# Nanobody variants against the CS domain of cytochrome b5 reductase 4

A phenylalanine juts from a β-strand of the CS domain of human cytochrome b5 reductase 4, and several side chains of the starting nanobody gather around its ring. All structures and outcomes described here are computed, not measured: each complex is predicted and then assessed at its interface.

Target sequence: PSYPSYDWFQTDSLVTIAIYTKQKDINLDSIIVDHQNDSFRAETIIKDCLYLIHIGLSHEVQEDFSVRVVESVGKIEIVLQKKENTSWDFLG

Starting nanobody: QLQLVESGGGLVQAGGSLRLSCTASGSTAFMGWFRQGPGKEREFVAVINIQDGKTYYVDSVKGRFTISRDNAKNTLYLQMNSLKSEDTAVYYCAAEDPDDPGEEYWGKGTRVTVSS

Here is the predicted structure of the unmutated complex.
Amino acid sequence: PSYPSYDWFQTDSLVTIAIYTKQKDINLDSIIVDHQNDSFRAETIIKDCLYLIHIGLSHEVQEDFSVRVVESVGKIEIVLQKKENTSWDFLG
Amino acid sequence: QLQLVESGGGLVQAGGSLRLSCTASGSTAFMGWFRQGPGKEREFVAVINIQDGKTYYVDSVKGRFTISRDNAKNTLYLQMNSLKSEDTAVYYCAAEDPDDPGEEYWGKGTRVTVSS
């Protein structure tokens, strides 16, 4: 599998994880996100290559999330809702 | 609505340098530069995460272009060195609002022409 670069930013209530695949033609339907309280896993298949991210989050998140693709960058963004509205010093 | 205004484009000789600027009207999470060359699709150039300062570049510009930000002026820069004719394009500033991460905002672009 490939392990892409990622980055993140936050607001008072949200954490957004940005995953840089360097690939065009990302299929939103192929993106699998599996997360619980303080665990985050995302994977997708692009041109038969598996891209995988696994992060133990520093704080807990709620079940609801959203996913979008920024095709021009080859970027996947996943927005998580914080369980507590506190500032995170690091993602995980 | 977040507004982005680019400046600094122009005509420059190959091997030369140019610095682009983009001023944002409000808060941003990621800011970046994209470009569209004649007859080509818009392509990613560089991005900076405003909160942690990490940068990411397309391979073709690494070592030649530097993205940076002046948070006090709410201004994004792209320093372009060792310019090549292939760098000729309209350069666009783009940004994400941290409170609406699904929404991208774009400037109108600034033209860069690299002559040989």
């Amino acid at each position: 599998p490939s392990y892409p670069s990622y980055d993140w930013f936050q607001t008072d209530s949200l954490v957004t994880i940005a995953i840089y695949t360097k690939q065009k033609d990302i299929n939103l339907d192929s993106i699998i996100v599996d997360h619980q309280n303080d665990s985050f896993r995302a994977e997708t298949i692009i041109k038969d290559c598996l891209y995988l991210i696994h992060i133990g989050l520093s704080h807990e998140v709620q079940e609801d999330f959203s996913v979008r693709v920024v095709e021009s960058v080859g970027k996947i963004e996943i927005v998580l809702q914080k369980k507590e509205n506190t500032s995170w010093d690091f993602l995980g | 609505q977040l507004q982005l205004v680019e400046s600094g484009g122009g005509l420059v000789q190959a091997g030369g340098s140019l610095r682009l600027s983009c001023t944002a009207s409000g808060s941003t999470a990621f800011m970046g530069w994209f470009r569209q060359g004649p007859g080509k699709e818009r392509e990613f150039v560089a991005v900076i995460n405003i909160q942690d300062g990490k940068t990411y570049y397309v391979d073709s510009v690494k070592g030649r272009f530097t993205i940076s930000r002046d948070n006090a002026k709410n201004t994004l820069y792209l320093q372009m060195n060792s310019l090549k004719s292939e760098d000729t394009a309209v350069y666009y500033c783009a940004a994400e609002d941290p409170d609406d991460p699904g929404e991208e905002y774009w400037g109108k672009g600034t033209r860069v022409t690299v002559s040989s």

Numbering runs sequentially along each chain and follows no antibody scheme. The phenylalanine is target Phe9, met by binder Ala29, Phe30, Gln51 and Pro98. The site also includes the target's acidic Asp7 and Glu77 and basic Arg68 and Lys75. Each round makes a substitution in the parent, the best design so far, and is judged against it.

## The binder's CDR3 loop and the strand around target Asp7

Round 1 puts arginine in place of Asp99, and predicted affinity decreases. Binder Asp99 only grazes target Thr11, and the arginine variant cannot be placed reliably on the target. So slight a contact does not explain the loss.

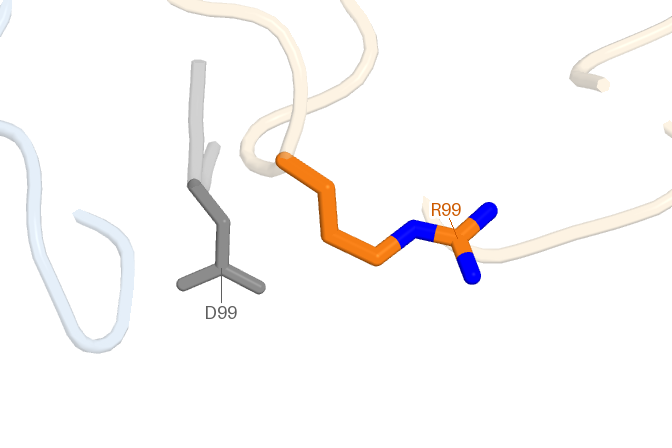
Arginine (orange) in place of Asp99 (gray), with the old binder overlaid on the new pose; target residues, blue elsewhere, are too distant to be drawn. In every panel, a dashed line is a polar contact in that particular model; the description keeps to bonds found in a majority of the models.

In round 2, glutamine in place of Asn49 is predicted to be severely damaging. Binder Asn49 rests against target Asp7 and hydrogen-bonds both to that residue and to the backbone of target Trp8. Glutamine carries the same amide one methylene farther out, which may overshoot these partners, although the variant has no dependable pose to confirm it.

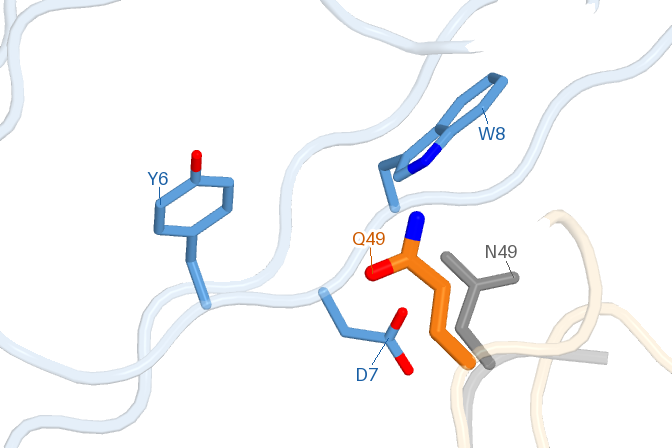
Glutamine in place of Asn49 near target Tyr6, Asp7 and Trp8, with the old binder overlaid on the new pose.

Round 3 tries valine in place of Asn49, and predicted affinity decreases, though less steeply. The pose is again uncertain. Valine is compact, but its side chain cannot hydrogen-bond, so the two results suggest that this position needs both the reach and the polarity of asparagine.

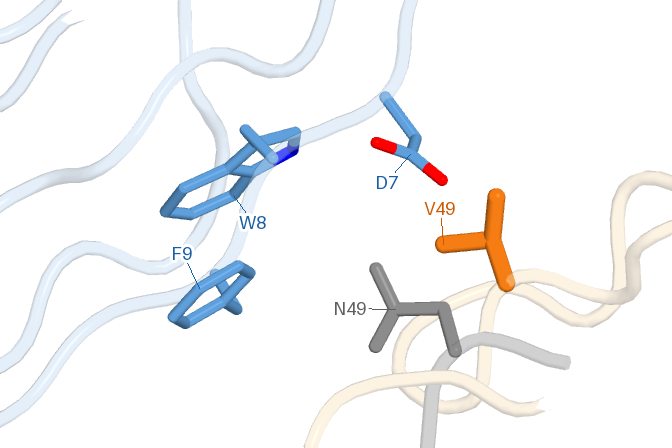
Valine in place of Asn49, with target Asp7, Trp8 and Phe9.

With threonine in place of Asp52 in round 4, predicted affinity increases. The binder's aspartate sits close to target Asp7, one negative charge facing another, whereas neutral threonine just brushes Asp7 and Trp8. Relief of that repulsion is the likely benefit. Binder Tyr56 also gains a hydrogen bond to target Asp7, and the backbone of binder Gly102 gains one to target Glu77, though the salt bridge from binder Glu96 to target Arg68 is lost. Thr52 is carried forward.

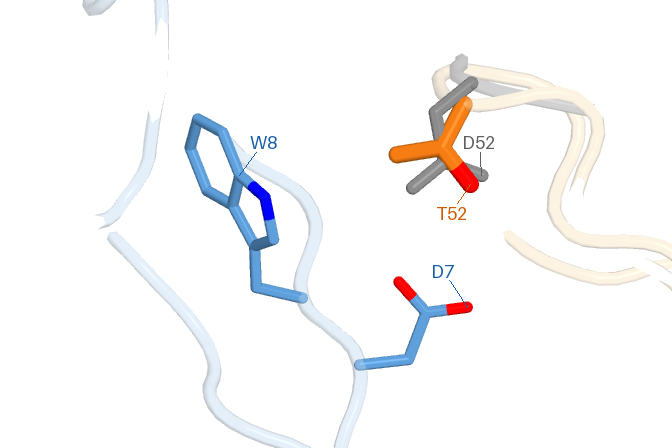
Threonine in place of Asp52, with target Asp7 and Trp8.

Round 5 places threonine in place of Phe30, and predicted affinity is essentially unchanged. The binder's ring lies against target Asp7, Phe9 and Ala18, while threonine only skims target Lys75. New contacts elsewhere, including binder Phe44 against target Val73, may offset the lost packing. The parent stays as it is.

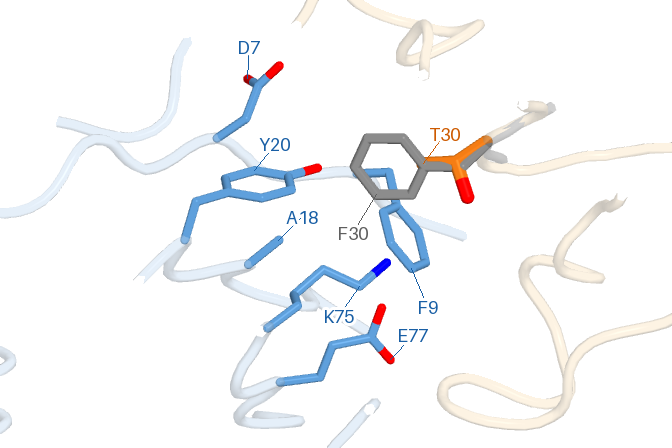
Threonine in place of Phe30, with target residues including Asp7, Phe9, Ala18 and Lys75.

Asparagine in place of Lys54, in round 6, is predicted to be tolerated without benefit. Binder Lys54 scarcely reaches target Tyr6 and Asp7, whereas asparagine settles against Asp7 and hydrogen-bonds to it. A new hydrogen bond often just replaces one to water, which may be why nothing is gained. The parent keeps Lys54.

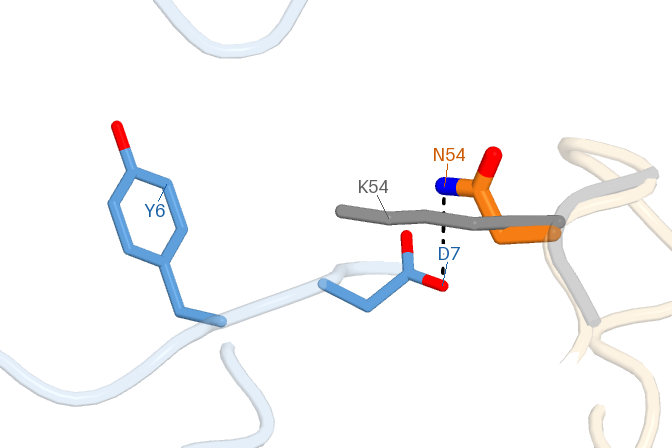
Asparagine in place of Lys54, with target Tyr6 and Asp7.

## The patch around target Tyr20 and Lys75

Round 7 introduces glutamate in place of Val47, a substitution predicted to be advantageous. Binder Val47 has no consistent contact with the target. The longer glutamate forms a salt bridge with target Lys75, hydrogen-bonds to target Tyr20 and lies against target Val73. A carboxylate probably suits this spot because it meets a positive charge and a hydroxyl donor, unlike the former Asp52, which faced another acid. Glu47 joins Thr52 in the parent.

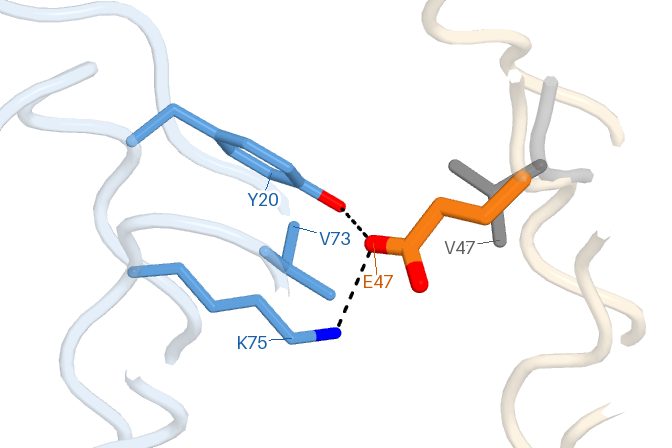
Glutamate in place of Val47, with target Tyr20, Val73 and Lys75.

## CDR3 along the target's sheet

In round 8, phenylalanine in place of Pro101 is predicted to be damaging. Binder Pro101 nestles against target Phe9 and Val79. Phenylalanine gives up both and makes only glancing contact with target Ser66 and Arg68, while the neighbouring binder Gly102 loses its backbone hydrogen bond to target Glu77.

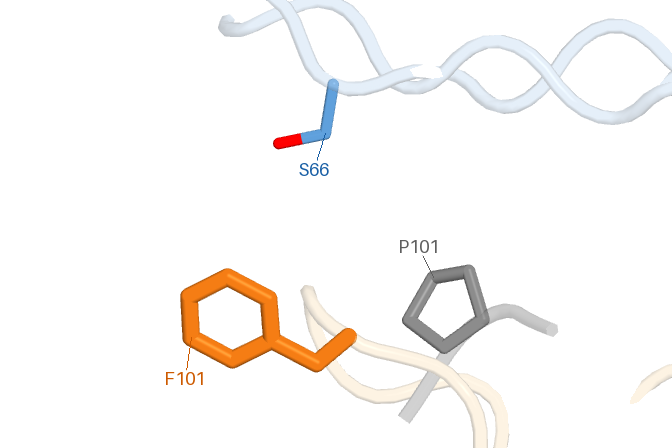
Phenylalanine in place of Pro101 near target Ser66, with the old binder overlaid on the new pose.

Round 9 tests tyrosine in place of Pro101, and predicted affinity decreases here too. Tyrosine hydrogen-bonds to target Ser66 and retains contact with target Val79. Yet both aromatic variants lose proline's contact with target Phe9 and the bond from binder Gly102 to target Glu77. This suggests that the small, rigid proline holds the loop in a shape that fits the sheet.

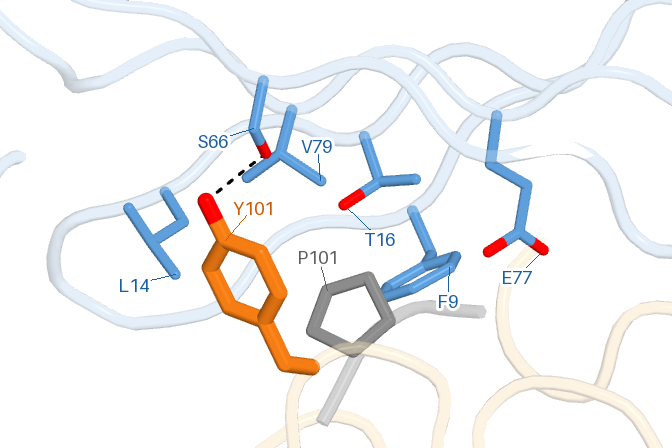
Tyrosine in place of Pro101, with target residues including Phe9, Ser66, Glu77 and Val79.

With valine in place of Glu104 in round 10, predicted affinity decreases. The binder's glutamate stretches along target Val70 and hydrogen-bonds to target Ser72. Valine hardly reaches either, so the loss probably reflects both its shorter length and its lack of a polar tip.

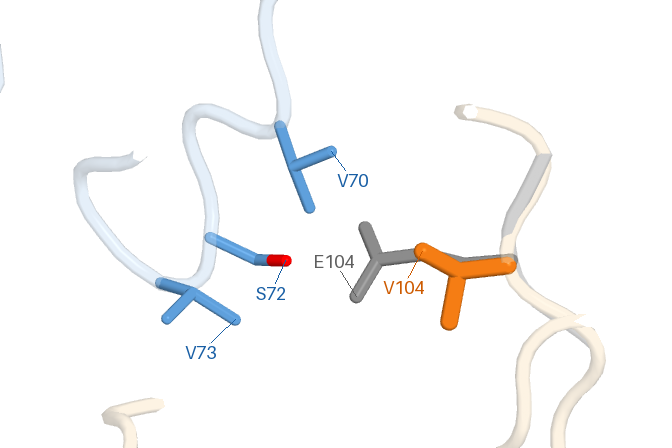
Valine in place of Glu104, with target Val70, Ser72 and Val73.

Aspartate in place of Glu96, in round 11, is predicted to be damaging. Binder Glu96 forms a salt bridge with target Lys75 while lying near the like-charged target Glu77. One methylene shorter, aspartate loses the attraction but keeps the unfavorable neighbour, a plausible cause of the decline. Binder Phe34 also comes away from target Ser72 and Val73, and a new salt bridge from binder Glu104 to target Arg68 apparently fails to compensate.

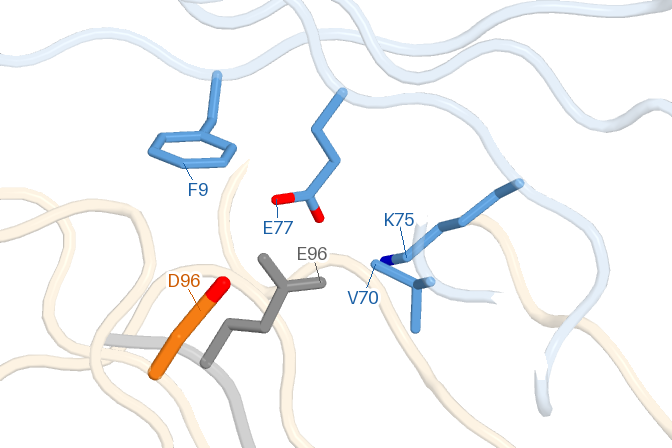
Aspartate in place of Glu96, with target Phe9, Val70, Lys75 and Glu77.

## Around target Asp7 and Phe9

Round 12 puts phenylalanine in place of Asn49, and predicted affinity decreases sharply. No trustworthy pose emerges. The ring cannot reproduce asparagine's hydrogen bonds to target Asp7 and the Trp8 backbone, and its bulk may crowd them. As with glutamine and valine, the result points to a need for a short polar side chain.

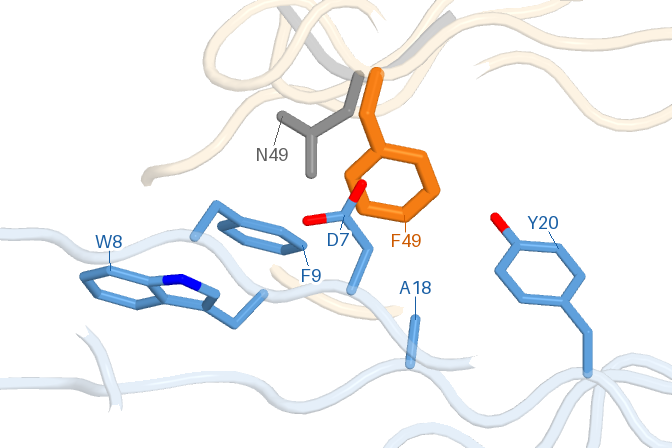
Phenylalanine in place of Asn49 near target residues including Asp7, Trp8 and Phe9, with the old side chain also shown.

In round 13, tyrosine in place of Ala29 leaves predicted affinity about level. Either side chain leans on target Phe9. Binder Asp59 gains a salt bridge with target Lys22, but binder Pro98 loses contact with target Phe9, and binder Pro101 with target Val79. Gains and losses seem to cancel, and the parent retains Ala29.

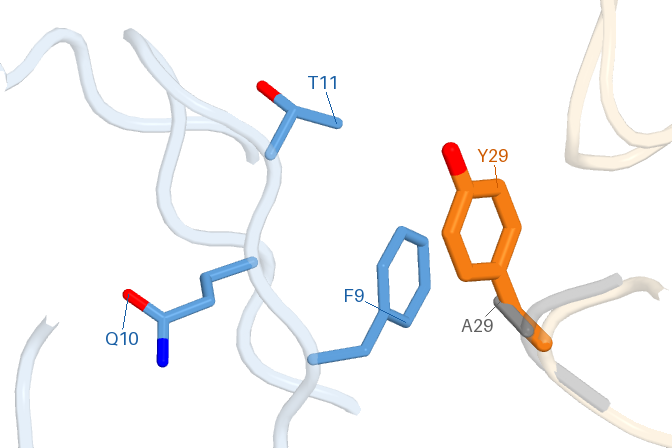
Tyrosine in place of Ala29, with target Phe9, Gln10 and Thr11.

Round 14 returns to threonine in place of Phe30, now in the parent carrying Glu47, and predicted affinity increases slightly. Threonine gives up the ring's contact with target Ala18 but this time stays against target Phe9, while binder Pro101 gains contact with target Thr16. The contrast with round 5 suggests that the effect depends on the surrounding residues, though the margin is small. Thr30 is kept.

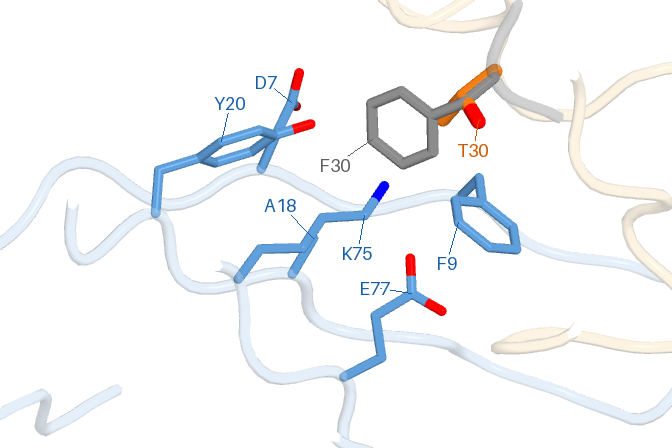
Threonine in place of Phe30, with target residues including Phe9, Ala18, Tyr20 and Lys75.

## The whole interface

The best design carries threonine in place of Phe30, glutamate in place of Val47 and threonine in place of Asp52. Its interface is modelled with confidence, and its predicted affinity is far above that of the start.

Final sequence: QLQLVESGGGLVQAGGSLRLSCTASGSTATMGWFRQGPGKEREFVAEINIQTGKTYYVDSVKGRFTISRDNAKNTLYLQMNSLKSEDTAVYYCAAEDPDDPGEEYWGKGTRVTVSS

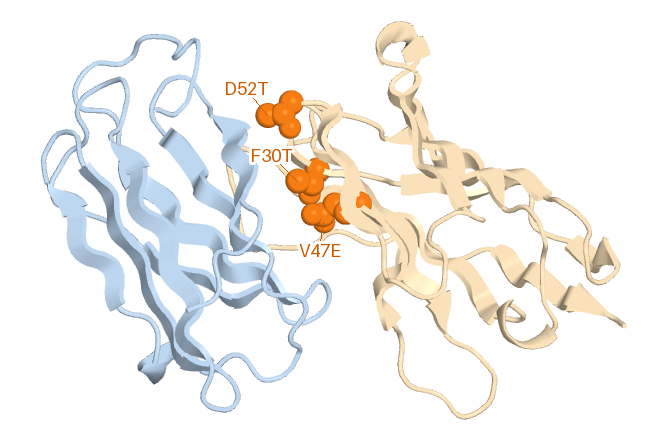
The final complex, with the target pale blue, the binder pale orange and the substituted Thr30, Glu47 and Thr52 side chains as orange spheres.

The predictions favor a binder that meets target Asp7 with small, neutral hydrogen-bonding side chains: asparagine at binder position 49, where every replacement tried does worse, and threonine at 52. They favor glutamates at binder positions 47 and 96, long enough to reach target Lys75, and another at 104 to reach target Ser72. Around target Phe9, the binder's compact Ala29, Thr30, Pro98 and Pro101 suffice, and aromatic rings at 29 or 30 bring no predicted advantage.

On the binder, the predictions argue against a negative charge at 52, shorter side chains at 96 and 104, aromatic rings at 101 and, for reasons the contacts leave open, arginine at 99.